# Side-chain substitutions in a minibinder against a metal-dependent hydrolase

The starting design is a 66-residue helical minibinder that the calculation cannot place with any certainty on its target, a metal-dependent hydrolase from the Patescibacteria group. Every structure and outcome here is computed, and no affinity has been measured.

Target sequence: MLAATHAVVGAMIAASVSRPELGYMAAVVSHPVLDFFPHWDLHTRYSQRTKMAILSTSLTDAAIGMGIGWWLFGSQVETTTLFITMFLAQIFDWFEAPFHLFDWHFAPFINIKRLQSWWHTKLGLPWGLVPQMAIFALAIYFAQVN

Starting binder sequence: SKIKILIFLDFLRKFMKEDVEDEFLDELEEEEPGEEKKEKALEIYEFSMEMVDTFHEIMTKIVLAN

Computed backbone of the complex, before any changes:
């Protein structure tokens, strides 16, 4: 699942729970749960990309997601709590980054990469769009109800 | 707040269409595809674009109704 989608889920969690620490735990758990369901993701473009292109795309995706979460929920949640929760929703993506960018193919990074690759379920277009559409629809709903 | 959500929906529509276009172009560049593969990729591209437009239309109607 895109890092942007994970960040939006983190923002929804932050806006939905009154206790920040419960939001943090829910955000971490949300990442593998979302990646377990069939989804579309941009990794199909890695085959011909340099490490700089991968880094640039990944950082842009994460930043857009945090920007969207802040755009939709920034008035509902204290800023620090919101960004911590969104980051925690993306945390496994950040653990995977050294594996791809620095070729850190040793523990714990190779173990995390193997685990994430094993439980990811992926759909190609067009059906892979459906789970992300559902998540964005939920985010819009929760943004409206405050 | 409806205006903020409607602006976001326009952004999301564009964002998703760019992703669909990038996937289509990557499909054509990975191998020298035959005529049948090109036609299938185009069908998937067009259907995916229709899904994005339909999602945008439905969400816009829901936002305006509330």
């Amino acid at each position: 699942m895109l890092a942007a989608t994970h960040a939006v889920v983190g923002a929804m969690i932050a806006a939905s729970v009154s206790r920040p620490e419960l939001g943090y735990m829910a955000a971490v758990v949300s990442h593998p749960v979302l990646d377990f369901f069939p989804h579309w993701d941009l990794h199909t473009r890695y085959s011909q990309r340099t490490k700089m292109a991968i880094l640039s795309t990944s950082l842009t995706d994460a930043a857009i997601g945090m920007g969207i979460g802040w755009w939709l929920f920034g008035s509902q949640v204290e800023t620090t709590t919101l960004f911590i929760t969104m980051f925690l929703a993306q945390i496994f993506d950040w653990f995977e980054a050294p594996f791809h960018l620095f070729d850190w193919h040793f523990a714990p990074f190779i173990n995390i990469k193997r685990l994430q690759s094993w439980w990811h379920t992926k759909l190609g277009l067009p059906w892979g769009l459906v789970p992300q559409m559902a998540i964005f629809a939920l985010a819009i709903y929760f943004a409206q109800v405050n | 707040s409806k205006i903020k959500i409607l602006i976001f929906l326009d952004f999301l529509r564009k964002f998703m269409k760019e992703d669909v276009e990038d996937e289509f172009l990557d499909e054509l560049e990975e191998e020298e595809p035959g005529e049948e593969k090109k036609e299938k990729a185009l069908e998937i591209y067009e259907f995916s674009m229709e899904m994005v437009d339909t999602f945008h239309e439905i969400m816009t109607k829901i936002v305006l109704a509330n």

Each candidate makes one substitution in the parent sequence, meaning the best binder so far, and is judged against it.

1. What does Asp19→Gln do in the binder's first helix? It is predicted to stabilize the complex greatly. With Asp19 the binder has no reliable placement, whereas Gln19 rests against target Trp40 and hydrogen bonds to target Gln132. Glutamine is longer than aspartate and uncharged, so it plausibly reaches its polar partner without the cost of burying a charge beside an aromatic ring. This candidate becomes the parent sequence.

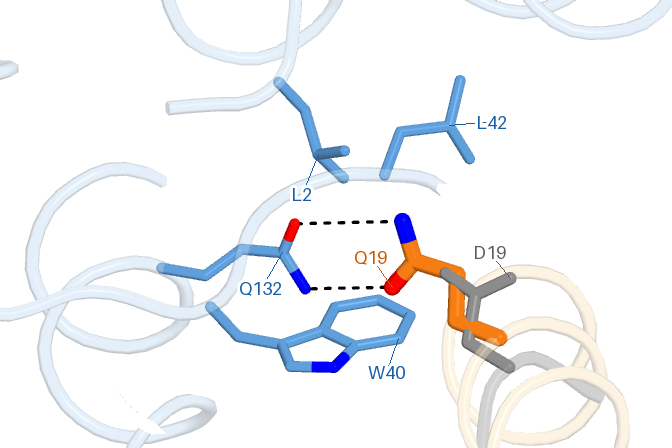
Asp19→Gln, with the old side chain in gray, the new one in orange, and target Leu2, Trp40, Leu42 and Gln132 in blue. Each close-up shows one of several predicted models, with close polar atoms joined by dashes; only those that persist from model to model count as bonds in the text.

2. How does Glu30→Gln fare in a binder loop? Predicted affinity is about the same. Glu30 only grazes target Gln48, and Gln30 makes similarly faint contact with target Arg45. The position appears too peripheral for its charge to matter much, and the parent sequence keeps Glu30.

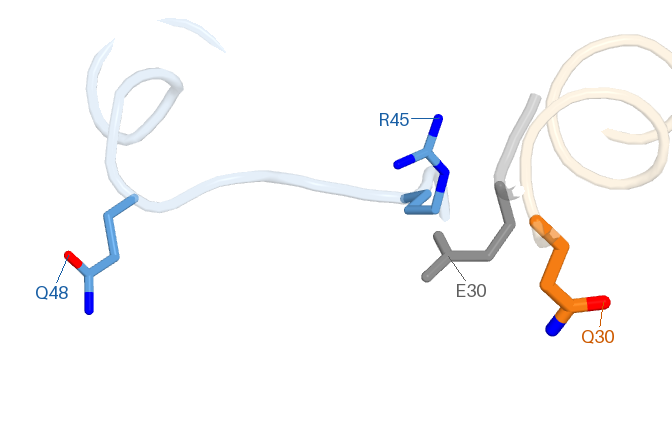
Binder Glu30→Gln beside target Arg45 and Gln48.

3. What happens when Gln19→Phe puts a ring on the first helix? The calculation disfavors it. Phe19 still lies against target Trp40 and also reaches target Leu2 and Leu42, but it cannot form glutamine's hydrogen bond to target Gln132. The added nonpolar contact apparently fails to repay that loss, so Gln19 stays.

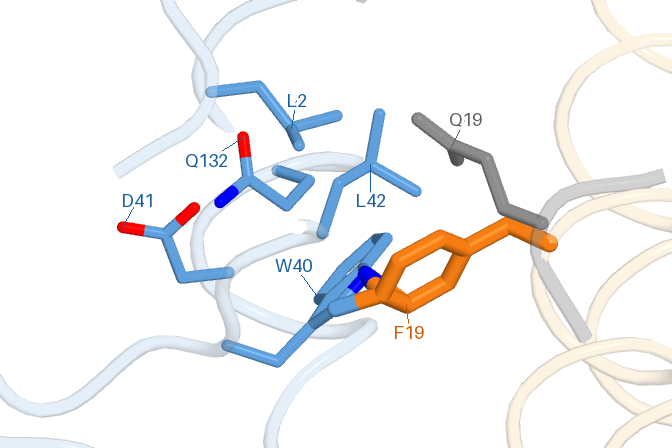
Binder Gln19→Phe among target Leu2, Trp40, Leu42 and Gln132.

4. Does Asp26→Asn, further along the first helix, make a difference? It is predicted to be tolerated, with no real gain. Asp26 forms a salt bridge with target Arg49, while the similarly sized but neutral Asn26 merely brushes target Arg45. The ion pair seems to contribute little, as is common where water competes for charged groups. The parent sequence is unchanged.

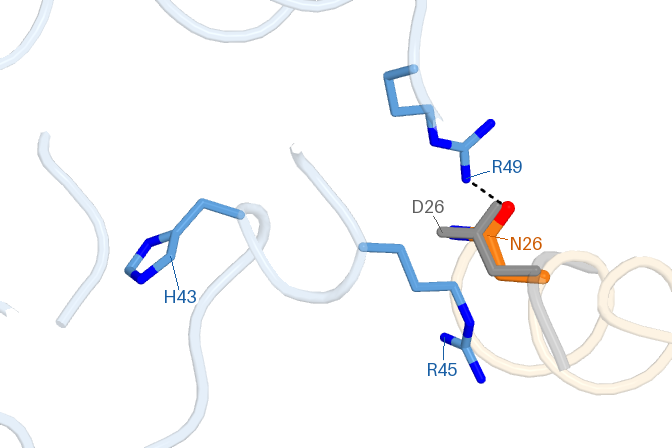
Binder Asp26→Asn with target His43, Arg45 and Arg49.

5. What follows from Phe15→Gly in the middle of the first helix? Predicted affinity is far lower. Phe15 sits against target Ile64, and with glycine in its place the binder can no longer be positioned reliably. Glycine removes a large hydrophobic surface and also tends to loosen helices; either effect could contribute, and this candidate does not separate them. Phe15 is retained.

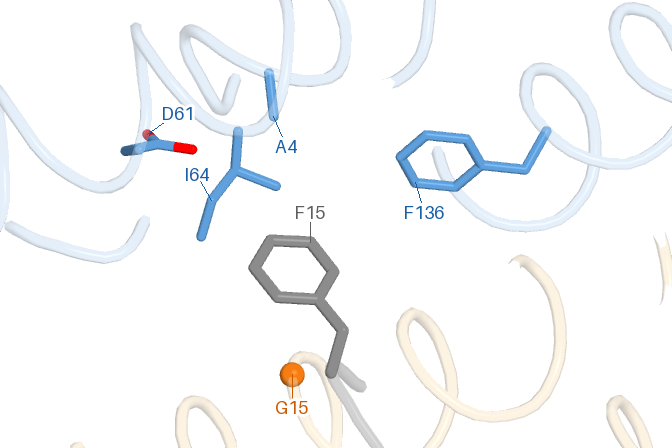
Binder Phe15→Gly with target Ala4, Asp61, Ile64 and Phe136.

6. How does the first helix respond to Gln19→Trp? The substitution is predicted to diminish binding. Trp19 spreads across target Leu2, Trp40, Leu42, Gln132 and Phe136, yet it lacks the hydrogen bond that glutamine makes to target Gln132. Taken with the aspartate and phenylalanine results, this suggests that a neutral polar group at the proper reach matters more here than contact area. The parent sequence keeps Gln19.

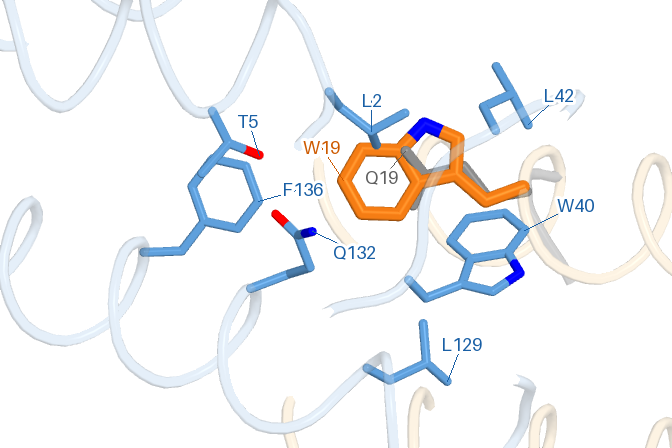
Binder Gln19→Trp among target Leu2, Trp40, Leu42, Gln132 and Phe136.

7. What is the effect of Glu23→Ser, a turn further along the same helix? The calculation is essentially indifferent. Glu23 touches target Trp40 and Leu125 and hydrogen bonds to target Thr44. The shorter serine keeps the packing but drops the hydrogen bond, which therefore looks dispensable in this setting. With nothing gained, Glu23 remains.

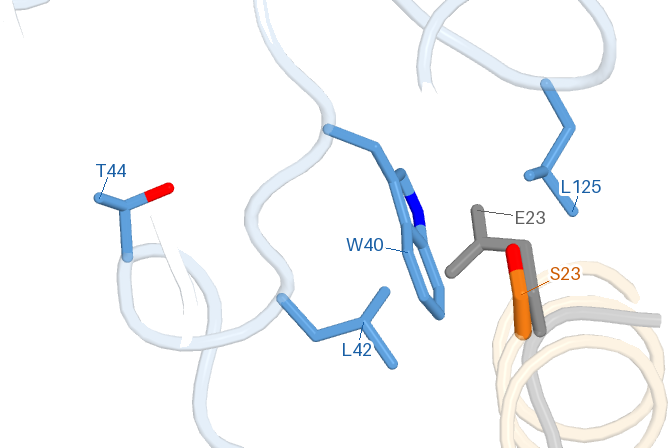
Binder Glu23→Ser near target Trp40, Thr44 and Leu125.

8. What does Phe8→Leu do near the start of the first helix? It is predicted to boost binding. Phe8 contacts target Ile68, Leu72, Phe136 and Ile140; Leu8 gives up Phe136, keeps the others and adds target Trp71. Its neighbors adjust too: binder Leu12 now meets target Ile68, and binder Phe15 and Met16 both reach target Phe136. The smaller side chain probably lets the helix settle more evenly into this hydrophobic surface. Leu8 joins Gln19 in the parent sequence.

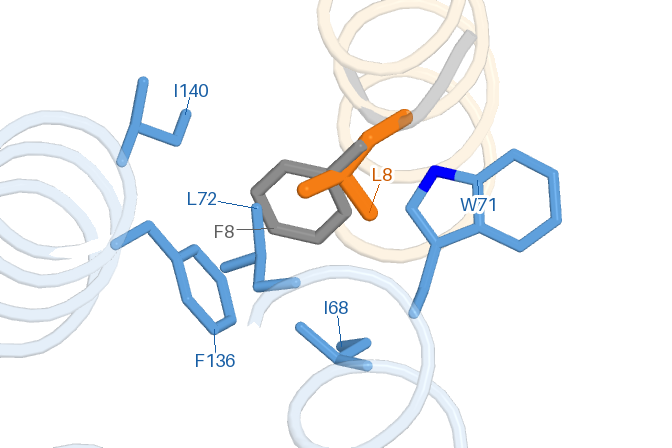
Binder Phe8→Leu among target Ile68, Trp71, Leu72, Phe136 and Ile140.

9. How does Lys4→Leu play out at the tip of the first helix? It is predicted to be severely damaging. Lys4 lies along target Trp71 and hydrogen bonds with it, through both its own backbone and the target's. Leu4 keeps only the packing, and the binder shifts. Binder Ile5, Ile7 and Leu8 lose target Ile140, Trp71 and Leu72, respectively, while binder Leu12 picks up target Ile64 and binder Phe15 finds target Thr57 and Thr60. The hydrogen bonds may be what holds this end of the helix in register. Lys4 stays.

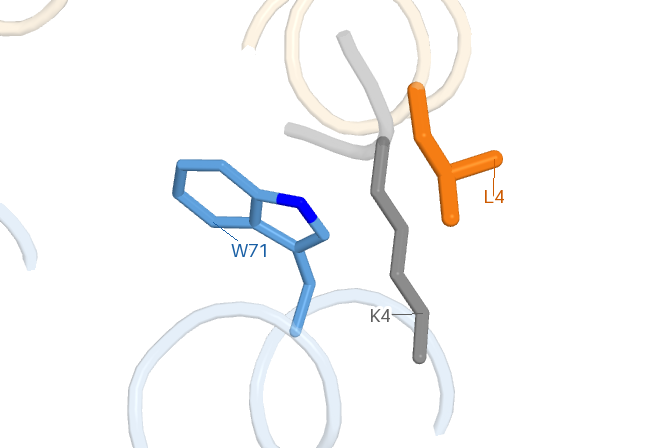
Binder Lys4→Leu at target Trp71, with the old binder superimposed on the new pose.

10. What about Phe47→Ile in the binder's second helix? Predicted affinity hardly moves. Phe47 leans on target Pro126 and Trp127, whereas the smaller isoleucine reaches only Pro126. The aromatic contact with target Trp127 seems to add little, and the parent sequence carries on with Phe47.

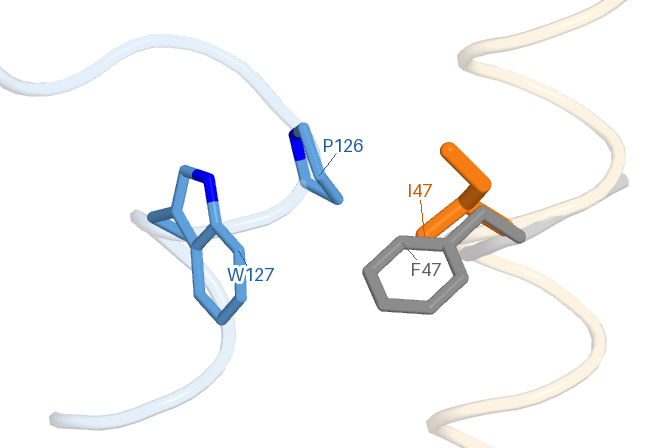
Binder Phe47→Ile beside target Pro126 and Trp127.

11. What comes of reversing a charge with Glu27→Lys, late in the first helix? The reversal is predicted to be tolerated, leaving binding much as it was. Glu27 pairs with target Arg45 in a salt bridge, while Lys27 has no lasting contact with the target. A flexible lysine can presumably turn toward water and avoid repulsion, and the lost ion pair appears to be worth little. The substitution is not carried forward.

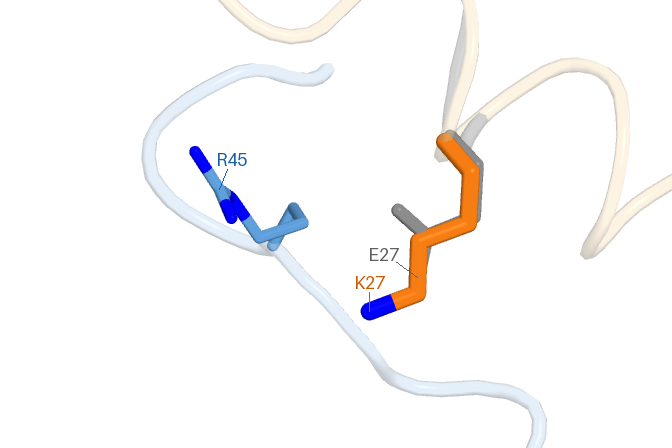
Binder Glu27→Lys with target Arg45.

12. Does Phe55→Tyr, which adds a hydroxyl on the second helix, change the picture? The calculation favors neither version. Both rings contact target Met133, and Tyr55 also hydrogen bonds to the backbone of target Met133 and Ala137. Meanwhile, binder Met59 loses its contact with target Ile140. The polar gain and the nonpolar loss may roughly cancel, and Phe55 is kept.

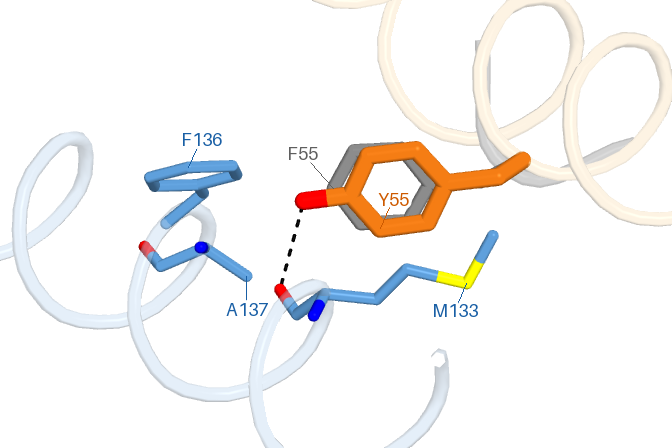
Binder Phe55→Tyr near target Met133, Phe136 and Ala137.

13. How does Met16→Phe fare midway along the first helix? It is predicted to destabilize the complex. Phe16 touches target Met133 and Phe136 just as methionine does, so the visible differences lie elsewhere. Binder Val52 gains contact with target Met133, but binder Leu12 and Phe15 part from target Ile68 and Phe136, respectively, and binder Gln19 loses its hydrogen bond to target Gln132. A rigid ring likely props the helix away where flexible methionine can adapt. The parent sequence retains Met16.

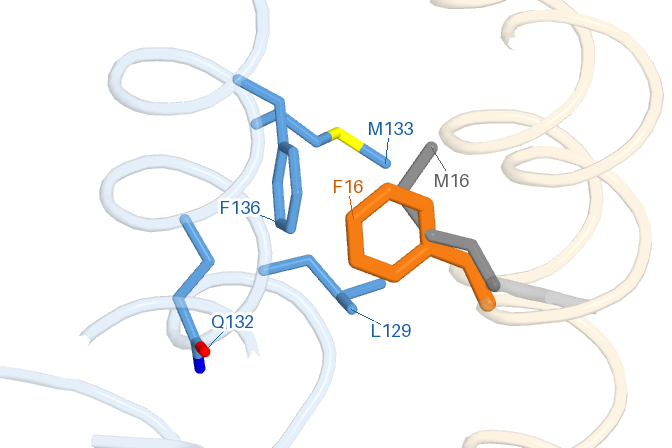
Binder Met16→Phe among target Leu129, Gln132, Met133 and Phe136.

14. What does Pro33→Leu do in the binder's loop? It leaves predicted affinity about level. Neither residue makes a persistent contact with the target, and releasing proline's constraint on the backbone has no evident consequence for the interface. Pro33 stays in place.

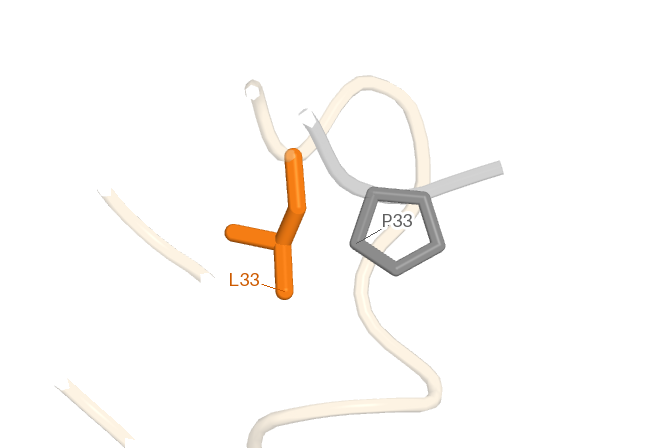
Binder Pro33→Leu, with no target residue near enough to be drawn.

15. What happens with Lys4→Trp at the start of the first helix? This candidate is strongly disfavored by the calculation. Trp4 rests on target Trp71 without lysine's hydrogen bonds. Binder Ile5 moves from target Ile140 to target Trp71 and Leu72, and binder Leu12 gains target Ile64, while binder Ile7 and Leu8 lose target Trp71 and Leu72, respectively. Leucine at position 4 brings the same losses, which suggests that nonpolar contact cannot replace the polar anchor. Lys4 is kept.

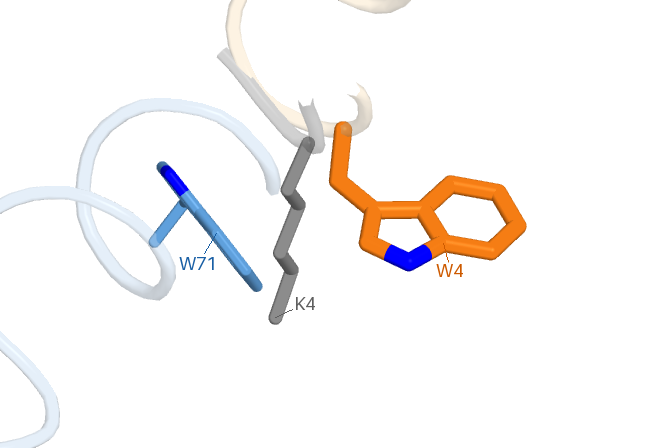
Binder Lys4→Trp at target Trp71, with the old binder overlaid on the new pose.

16. How does Asp26→Thr affect the far end of the first helix? It is predicted to be neutral. In the current parent sequence, Asp26 lies against target Arg45 and forms a salt bridge with target Arg49; Thr26 only skims target Thr44 and Arg45. As with asparagine, giving up the charge seems to cost little. The parent sequence keeps Asp26.

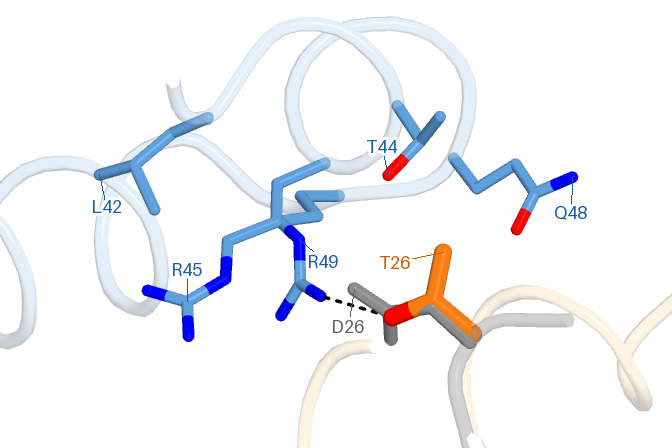
Binder Asp26→Thr near target Thr44, Arg45 and Arg49.

The best design overall carries Asp19→Gln and Phe8→Leu. Its predicted affinity is far higher than that of the starting design, and its interface is modelled with confidence.

Final binder sequence: SKIKILILLDFLRKFMKEQVEDEFLDELEEEEPGEEKKEKALEIYEFSMEMVDTFHEIMTKIVLAN

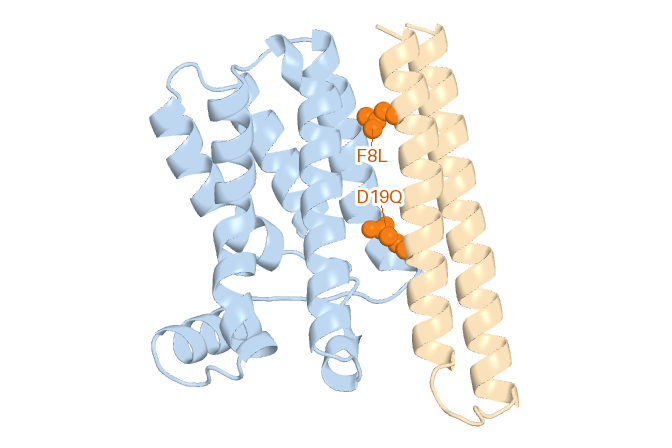
The whole final complex, with the target in pale blue, the binder in pale orange, and the substituted side chains Leu8 and Gln19 as orange spheres.

What does this target want from a binder? The predictions favor a long helix with a hydrophobic face and well-placed polar anchors. Binder Leu8, Phe11, Leu12, Phe15 and Met16 cover a nonpolar target surface that includes Ile64, Ile68, Leu72, Met133, Phe136 and Ile140. Fit appears to count for more than bulk: leucine is favored over phenylalanine at position 8, and methionine over phenylalanine at 16, although reducing Phe15 to glycine is heavily disfavored.

The anchors are binder Lys4, hydrogen bonded to target Trp71, and binder Gln19, hydrogen bonded to target Gln132. The predictions argue against leucine or tryptophan at position 4, and against aspartate or a large aromatic ring at 19, even when that ring touches more of the target.

Elsewhere the calculation allows more freedom. Binder Glu23, Asp26 and Glu27 face target Thr44, Arg45 and Arg49, but each can lose its negative charge with little predicted effect, at least one at a time. The second helix accepts isoleucine at 47 or tyrosine at 55, and loop positions 30 and 33 are indifferent to the substitutions tried. Above all, the predictions favor preserving both anchors and the close hydrophobic packing between them.